# Fitting a nanobody to a Hallerella DUF1653 protein

This site on the DUF1653 domain-containing protein from Hallerella posed a mixed chemical problem. Hydrophobic side chains on its strands lay near a short helix and a largely polar N-terminal loop. A binder had to cover nonpolar surface while making up for any water it displaced from polar groups.

Target sequence: MENNRSVQLHRIYRHFKGKYYATLALIVNAENDEPMELYKALYGEGKLYVRTVNNFLTEVDKIKYPTAKQFYRFEVVEDFEK

Starting nanobody: QVQLQESGGGLVQAGGSLRLSCAASERISNLYAMGWFRQGPGKEREFAAAIDLFLPKTYYADSVKGRFTISRDNDKNTVYLQMNSLKPDDTAVYYCAATKKYYLNPGYLTPDYDYWGQGTQVTVSS

Folding the sequences together gives this model.
């Protein structure tokens, strides 16, 4: 339910539906002071998106997507060498 | 690579105060959190205090709330831990830690801090 994951900036993340995104910045929602993650699609026209950090770090809904292989909706792409 | 240097430890009588400093080798505005952890004799390392450097919010372990205050000085690239009303149970090696990852709650669930100092000894005598 709760997780102690982090947002790493200037990293590539894989969305559980198979698309890739680059994390660009942390920003603050001026209406409620909530931290938001700004990220960019690495496909199509490179659209920019924003979500709360809390939402960006959530788990895949396994009831809706029972065949999903990722546990989290966004997972950072790691280097195999370390 | 961020290097962290703690200072300010020493021997103090119960009820006394000490101020620990942690100097970073780069601007702390490039970090998202810094914190203090401590390890007493025969104990595991435990969280003491942390500061979110993006949203200026502070976090404390229950055992130190009201007695310890974490603060920052961006110009000196330094984070401080002011320790008041010290007790013998506060005796420990205190470690500074820092991370470039953004955690919503850097004080809970022991986030994986990327950089650690060498530690400074605090001894509180009765």
């Amino acid at each position: 339910m709760e997780n102690n994951r982090s947002v790493q900036l200037h990293r590539i993340y894989r969305h559980f539906k198979g698309k890739y995104y680059a994390t660009l910045a942390l920003i603050v929602n001026a209406e409620n002071d909530e931290p938001m993650e700004l990220y960019k699609a690495l496909y199509g026209e490179g659209k920019l998106y924003v979500r709360t950090v809390n939402n960006f770090l959530t788990e895949v809904d396994k009831i809706k997507y029972p065949t999903a292989k990722q546990f989290y909706r966004f997972e950072v792409v790691e280097d195999f060498e370390k | 690579q961020v290097q962290l240097q703690e200072s300010g430890g020493g021997l103090v009588q119960a009820g006394g105060s000490l101020r620990l400093s942690c100097a970073a080798s780069e601007r702390i505005s490039n970090l998202y959190a810094m914190g203090w952890f401590r390890q007493g004799p025969g104990k595991e390392r435990e969280f003491a205090a942390a500061i979110d450097l993006f949203l200026p919010k502070t976090y404390y372990a229950d055992s130190v709330k009201g007695r310890f205050t974490i603060s920052r000085d961006n110009d000196k690239n330094t984070v401080y831990l002011q320790m008041n009303s010290l007790k013998p149970d506060d005796t420990a090696v205190y470690y500074c830690a820092a991370t470039k990852k953004y955690y919503l709650n850097p004080g809970y669930l022991t986030p994986d801090y990327d950089y650690w100092g060498q530690g400074t000894q605090v001894t509180v005598s009765s």

Numbering is sequential along each chain and follows no antibody scheme. Every swap was in the binder, and target residues are identified as such. All structures and binding outcomes were computational estimates, and none was measured.

## Y103D and P111V

In CDR3, Tyr103 lay against target Asn4, Arg5 and Ser6, while Pro111 grazed target Asn4. Once Y103D and P111V were introduced, the predicted interaction weakened sharply, and the starting design remained the running best. The mutant had no reliable pose. A short aspartate probably could not cover the loop as the ring had, though the proline swap may have contributed.

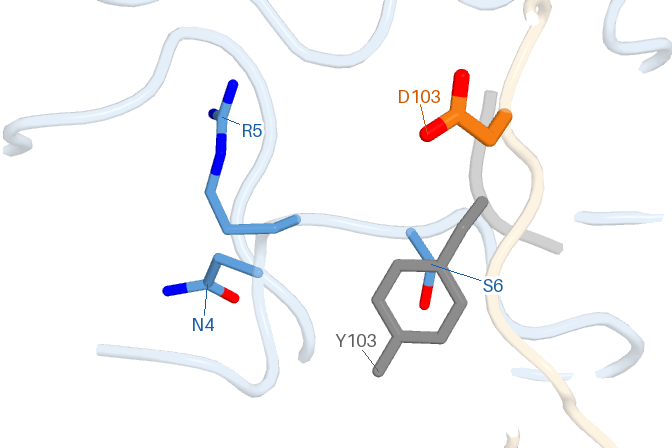
Y103D beside target Asn4, Arg5 and Ser6, with the old side chain gray, the new one orange and target residues blue. These views use one predicted model apiece and draw its polar contacts as dashes; the text counts only contacts that most of the models share.

## K101S and Y102R

Lys101 of CDR3 touched target Gln8. Its neighbor Tyr102 made a backbone-to-backbone hydrogen bond with target Val7 and nestled against target Leu26, Pro35 and Val53. Predicted binding after K101S and Y102R was far weaker, and both were dropped. No dependable complex emerged, plausibly because arginine brought a charge among nonpolar side chains, although the swaps were not separated.

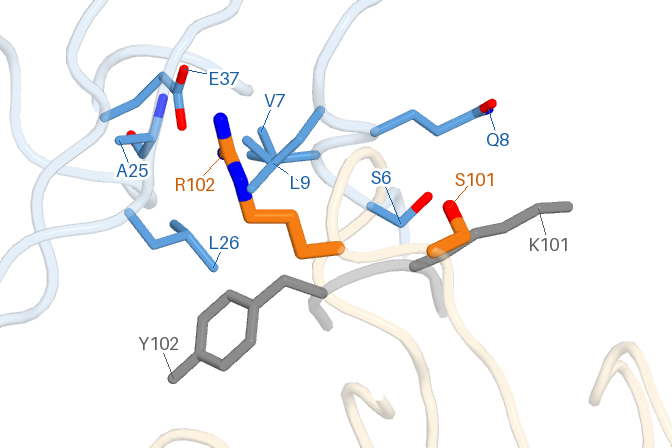
Y102R and K101S laid onto the earlier pose, near target Val7, Gln8 and Leu26.

## Y108G

Tyr108 sat in CDR3 without any lasting target contact. The Y108G mutant was predicted to bind more strongly than the running best and took its place. Gly108 made no steady contact either, but binder Asn105 gained a backbone hydrogen bond to target Asn4. The benefit was presumably indirect: glycine permits backbone angles that other residues resist, and may have let CDR3 settle more comfortably.

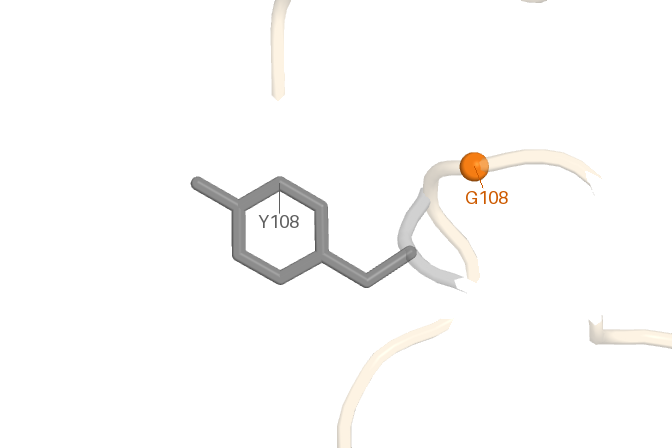
Y108G, with no target residue close enough to be drawn.

## L55H, Y102I, L104Y and N105L

Leu55 of CDR2 met target Val28 and Pro35. In CDR3, Tyr102 occupied the target's hydrophobic patch, Leu104 rested on target Val53 and Asn54 in the helix, and Asn105 bonded to target Asn4. Once all four swaps were introduced, the modelled interaction weakened greatly, and they were discarded. The mutant could not be placed reliably. Reshaping several nonpolar contacts together probably spoiled the fit.

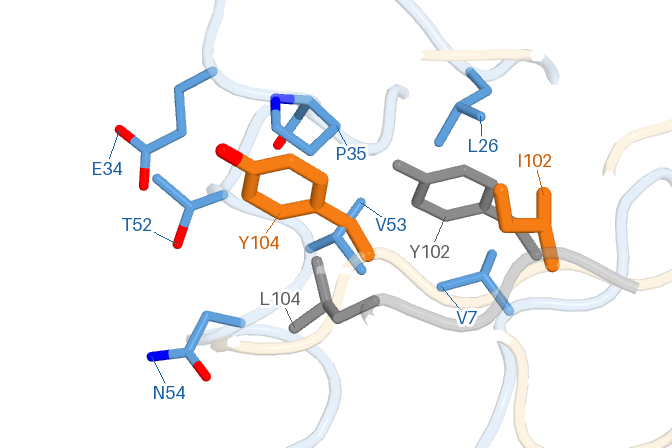
Y102I and L104Y laid onto the earlier pose, near target Leu26, Pro35, Val53 and Asn54.

## F54W, L55F, Y102Q and Y103Q

In CDR2, Phe54 covered target Leu26, Ile27 and Val28, and Leu55 met target Val28 and Pro35. Both were enlarged, while the tyrosines on the target's patch and loop became glutamines. Computed binding after these swaps was much weaker, and none was kept. No trustworthy pose remained. Crowding in CDR2 or the loss of aromatic surface in CDR3 could have been responsible.

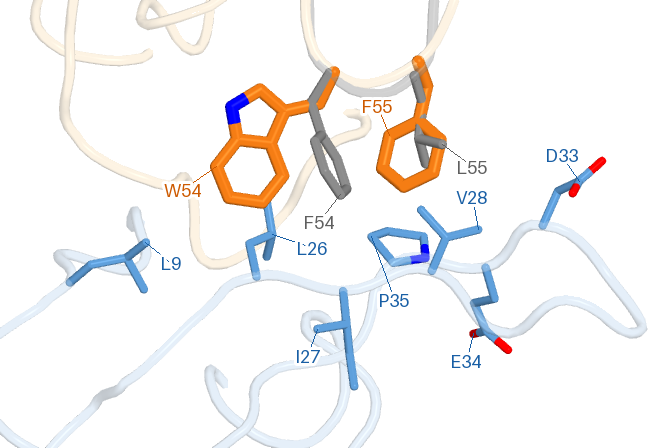
F54W and L55F laid onto the earlier pose, near target Leu26, Ile27, Val28 and Pro35.

## P111D and D112K

Pro111 only brushed target Asn4, and its CDR3 neighbor Asp112 had no steady partner. The mutant with P111D and D112K was predicted to bind about as strongly as the running best, which stayed in place. Asp111 held no contact, and Lys112 grazed target Asn3 and Asn4. Binder Lys101 lost a contact with target Ser6, and binder Asn105 lost its hydrogen bond, suggesting that neither interaction was essential.

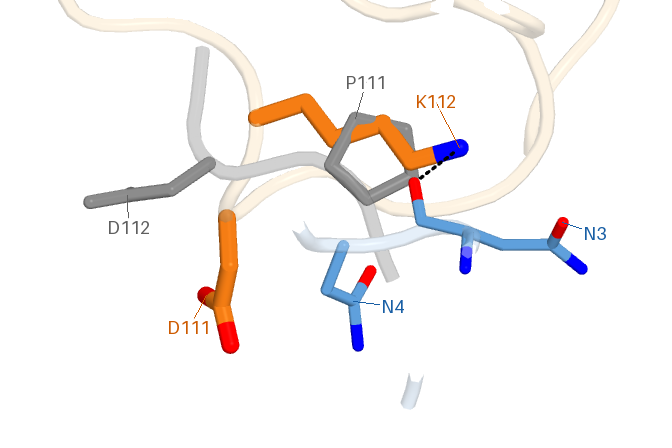
D112K and P111D beside target Asn3 and Asn4.

## Y102I

This swap changed only Tyr102, which bonded to the backbone of target Val7 and lay against target Leu26, Pro35 and Val53. Once Y102I was introduced, the predicted interaction weakened drastically, so tyrosine stayed. No credible pose was found. Hydrophobicity alone was apparently insufficient: isoleucine is shorter and branches near the backbone, and probably could not span the patch like a flat ring.

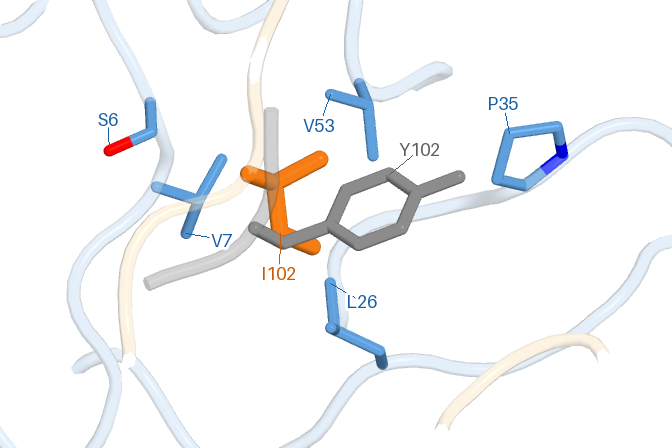
Y102I among target Val7, Leu26, Pro35 and Val53.

## L104Y and P111L

Leu104 leaned on target Val53 and Asn54, and Pro111 skimmed target Asn4. Predicted binding after L104Y and P111L was far weaker, and the pair was dropped. The pose was too uncertain to give contacts. Since Pro111 had already been replaced without net loss, the likelier cause was a tyrosine too bulky to sit against the helix.

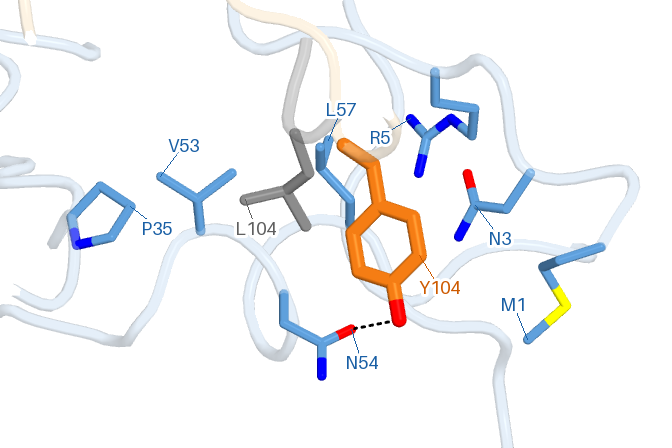
L104Y near target Arg5, Val53, Asn54 and Leu57.

## L55Y, Y102M, T110N and P111L

Leu55 and Tyr102 both reached target Pro35 and its nonpolar surroundings, while Thr110 of CDR3 and, more faintly, Pro111 touched target Asn4. With all four swapped, the mutant was expected to bind far less strongly than the running best and was set aside. It lacked a convincing pose. Flexible methionine may have been a poor substitute for the rigid ring, though the other swaps clouded that reading.

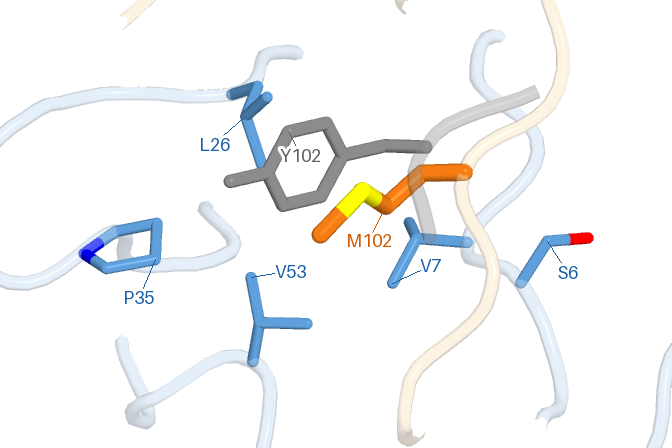
Y102M laid onto the earlier pose, near target Val7, Leu26, Pro35 and Val53.

## Y32F and N105G

Tyr32 of CDR1 contacted target Leu9 and Leu26, and Asn105 had its backbone hydrogen bond to target Asn4. Once Y32F and N105G were introduced, the computed interaction weakened, and neither was kept. Phe32 retained the leucine contacts, whereas Gly105 no longer engaged the target. These contacts did not fully explain the decline, because the same bond had vanished earlier at no net cost.

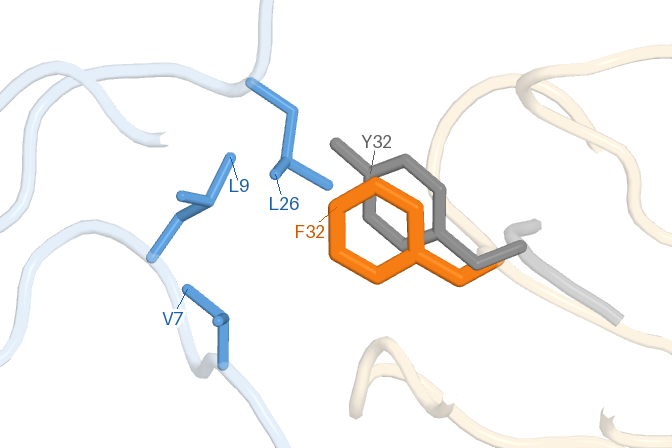
Y32F beside target Val7, Leu9 and Leu26.

## Y32K, L55W, Y103I and N105D

Tyr32 touched target Leu9 and Leu26, Leu55 touched target Val28 and Pro35, and Tyr103 and Asn105 engaged the target's N-terminal loop. Modelled binding after the four swaps was much weaker, leaving the running best unchanged. With no reliable complex to inspect, a charge beside leucines, an oversized tryptophan and the missing ring at 103 all remained possible causes.

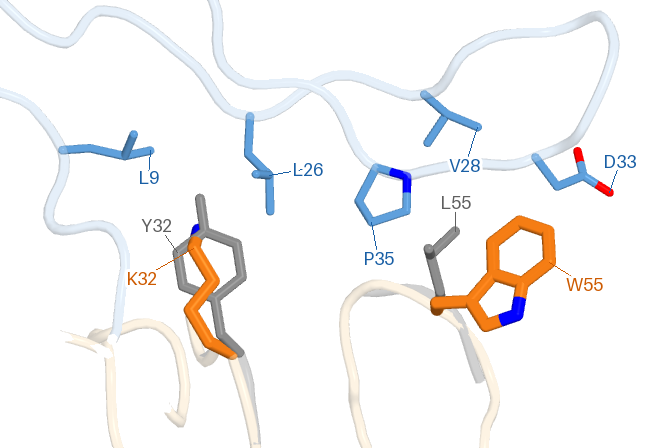
L55W and Y32K laid onto the earlier pose, near target Leu9, Leu26, Val28 and Pro35.

## Y103N and T110I

Tyr103 lay along target Asn4, Arg5 and Ser6, and Thr110 also met target Asn4. The mutant with Y103N and T110I was predicted to bind far less strongly than the running best and was discarded. Its placement was unresolved. The loop, though polar, may have been better served by a broad ring than by a small amide, but T110I could also have mattered.

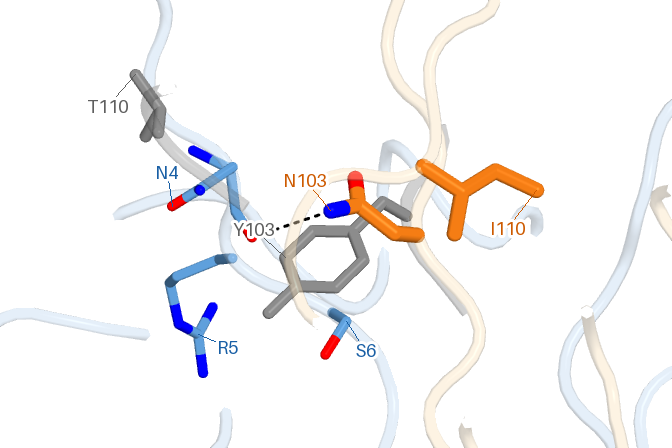
Y103N and T110I beside target Asn4, Arg5 and Ser6.

## Y102I, Y103F, N105Y and P111N

Tyr102 bridged the target's loop and hydrophobic patch, while Tyr103, Asn105 and, marginally, Pro111 reached target Asn4. Once these four swaps were introduced, the predicted interaction weakened severely, and none went forward. No dependable pose survived. Y102I alone had produced a similar loss, so little could be learned about its companions.

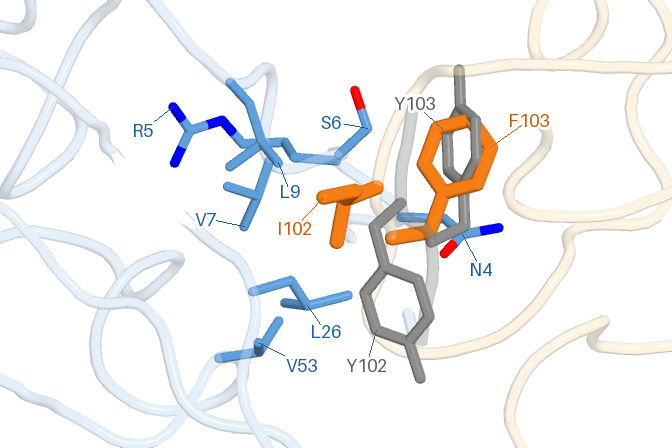
Y102I and Y103F laid onto the earlier pose, near target Arg5, Ser6, Val7 and Leu26.

## Y32L, P56D, L109G and D112K

Tyr32 rested on target Leu9 and Leu26, whereas Pro56 in CDR2 and Leu109 and Asp112 in CDR3 had no persistent contacts. Predicted binding after the four swaps was stronger, and they joined Y108G in the running best.

Leu32 kept only the contact with target Leu26, and Asp56 and Gly109 found no steady partners. Lys112 lay against target Glu2 and formed a salt bridge with it. Binder Lys101 let go of target Ser6, and binder Asn105 lost its hydrogen bond. The new charge pair may have helped, as may a more flexible CDR3, but no swap was isolated, and D112K had brought no gain alongside P111D.

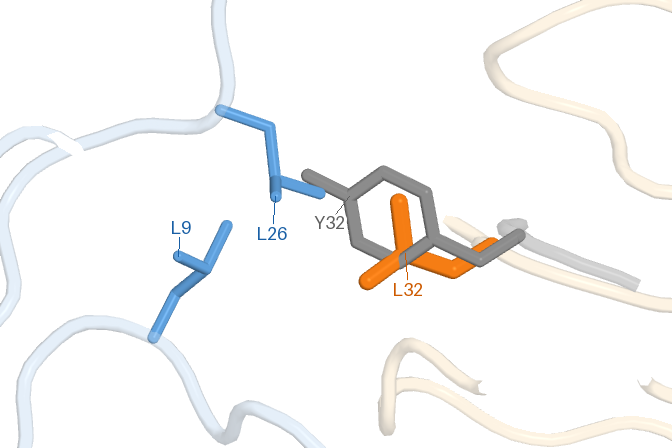
Y32L beside target Leu9 and Leu26.

## L55I, Y102V, Y103E and K112G

Leu55 now touched only target Pro35, Tyr102 still filled the patch, Tyr103 met target Arg5 and Ser6, and Lys112 paired with target Glu2. The mutant replacing all four was computed to bind far less strongly than the running best and was dropped. It could not be positioned with confidence. Valine probably shared isoleucine's shortcomings at 102, perhaps compounded by removal of the neighboring ring and the salt bridge.

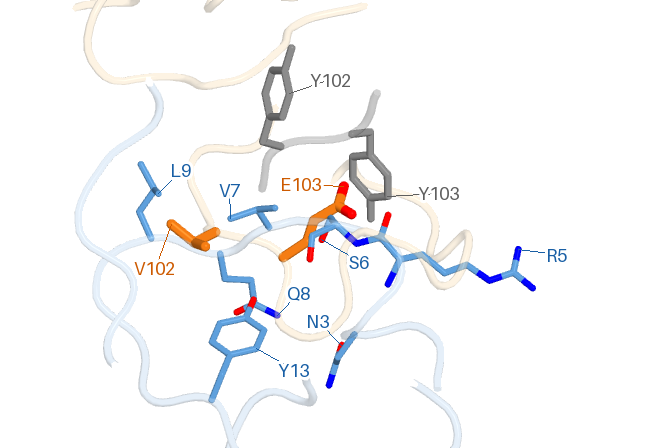
Y102V and Y103E laid onto the earlier pose, near target Arg5, Ser6 and Val7.

## F54E

Binder Phe54 spread across target Leu26, Ile27, Val28 and Pro35. Once F54E was introduced, the modelled interaction weakened greatly, so phenylalanine stayed. Although no reliable pose was obtained, the likely reason was simple: glutamate would have to shed water to lie on these nonpolar residues, none of which could offset its charge.

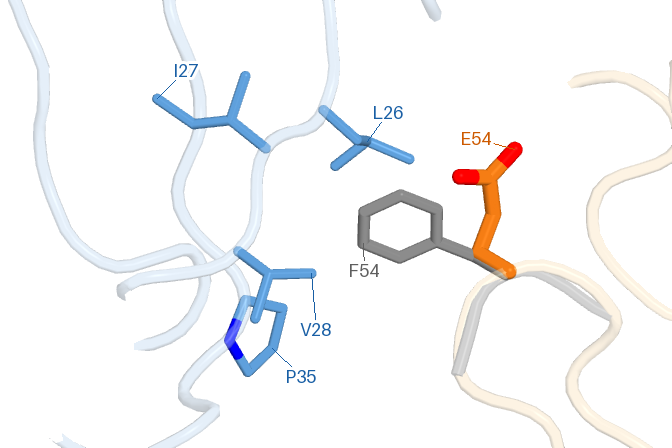
F54E laid onto the earlier pose, near target Leu26, Ile27, Val28 and Pro35.

## L104F and K112I

Leu104 sat against target Val53 and Asn54, and Lys112 held its salt bridge to target Glu2. Expected binding after L104F and K112I was far weaker, and both were rejected. The complex was again poorly defined. As with L104Y, a ring may have fitted badly against the helix, though losing the lysine could have added to the cost.

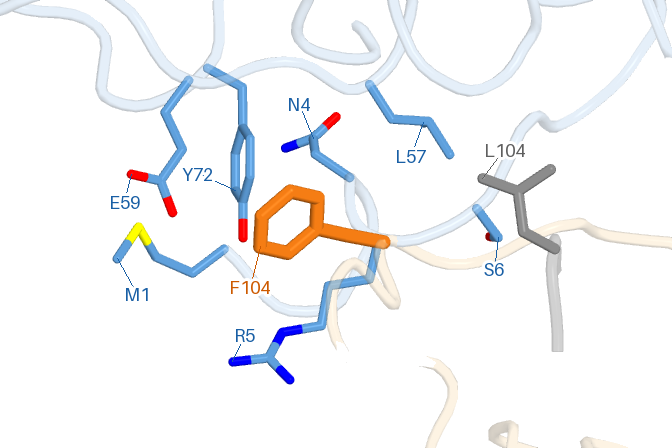
L104F laid onto the earlier pose, near target Asn4, Arg5, Ser6 and Leu57.

## L55M and P111D

Leu55 contacted target Pro35, while Pro111 no longer had a steady partner. The mutant with L55M and P111D was predicted to bind more strongly than the running best and replaced it. Met55 reached target Val28 as well as Pro35, and Asp111 hydrogen-bonded to target Asn4. Methionine's longer, unbranched chain plausibly followed the strand surface better, and a carboxylate suits an asparagine amide. Either could have supplied the gain. Asp111 had made no such bond earlier, so its role seemed to depend on the surrounding sequence.

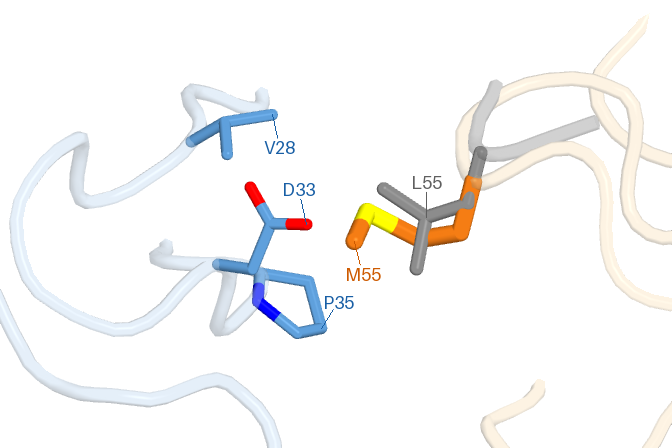
L55M beside target Val28, Asp33 and Pro35.

## M55L, T110E, D111E and K112I

Met55 covered target Val28 and Pro35, and Thr110 had no stable contact. Asp111 bonded to target Asn4, where Lys112 now also rested, its salt bridge gone. Once the four swaps were introduced, the predicted interaction weakened, and the running best stood. Leu55 reached only target Pro35, Glu110 found no partner, Glu111 merely brushed target Asn4, and Ile112 grazed target Asn3. Giving up the contacts made by Met55 and Asp111 was a plausible cause.

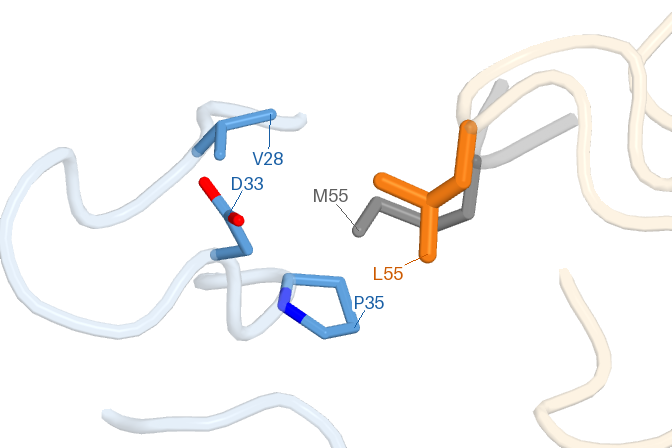
M55L beside target Val28, Asp33 and Pro35.

## The resulting design and what the target wants

The overall best was the mutant that added L55M and P111D. It carried Y32L, L55M, P56D, Y108G, L109G, P111D and D112K, had a confidently modelled interface, and was predicted to bind far more strongly than the starting nanobody.

Final sequence: QVQLQESGGGLVQAGGSLRLSCAASERISNLLAMGWFRQGPGKEREFAAAIDLFMDKTYYADSVKGRFTISRDNDKNTVYLQMNSLKPDDTAVYYCAATKKYYLNPGGGTDKYDYWGQGTQVTVSS

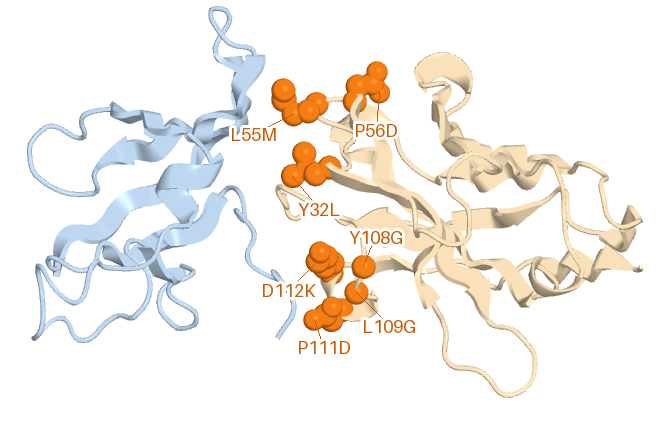
The whole final complex, with the target pale blue, the binder pale orange and side chains that differ from the start shown as orange spheres.

The predictions favored preserving a core of binder Phe54, Tyr102, Tyr103 and Leu104. Single swaps gave the firmest support to the rings of Phe54, on the target's nonpolar strands, and Tyr102, which linked the hydrophobic patch to the backbone of target Val7. The case for tyrosine at 103 along the polar loop, and for leucine at 104 against the helix, rested on combined swaps.

Around that core, the predictions favored glycine at binder position 108, the only gain traced to one swap. In combination, they also favored a flexible hydrophobic methionine at 55, an aspartate at 111 able to bond with target Asn4, and the set of Leu32, Asp56, Gly109 and Lys112. They argued against a negative charge at 54 and any tested replacement of Tyr102, and more tentatively against losing the ring at 103 or adding one at 104. The favored route was to leave the aromatic and leucine core intact and adjust its rim and supporting loops.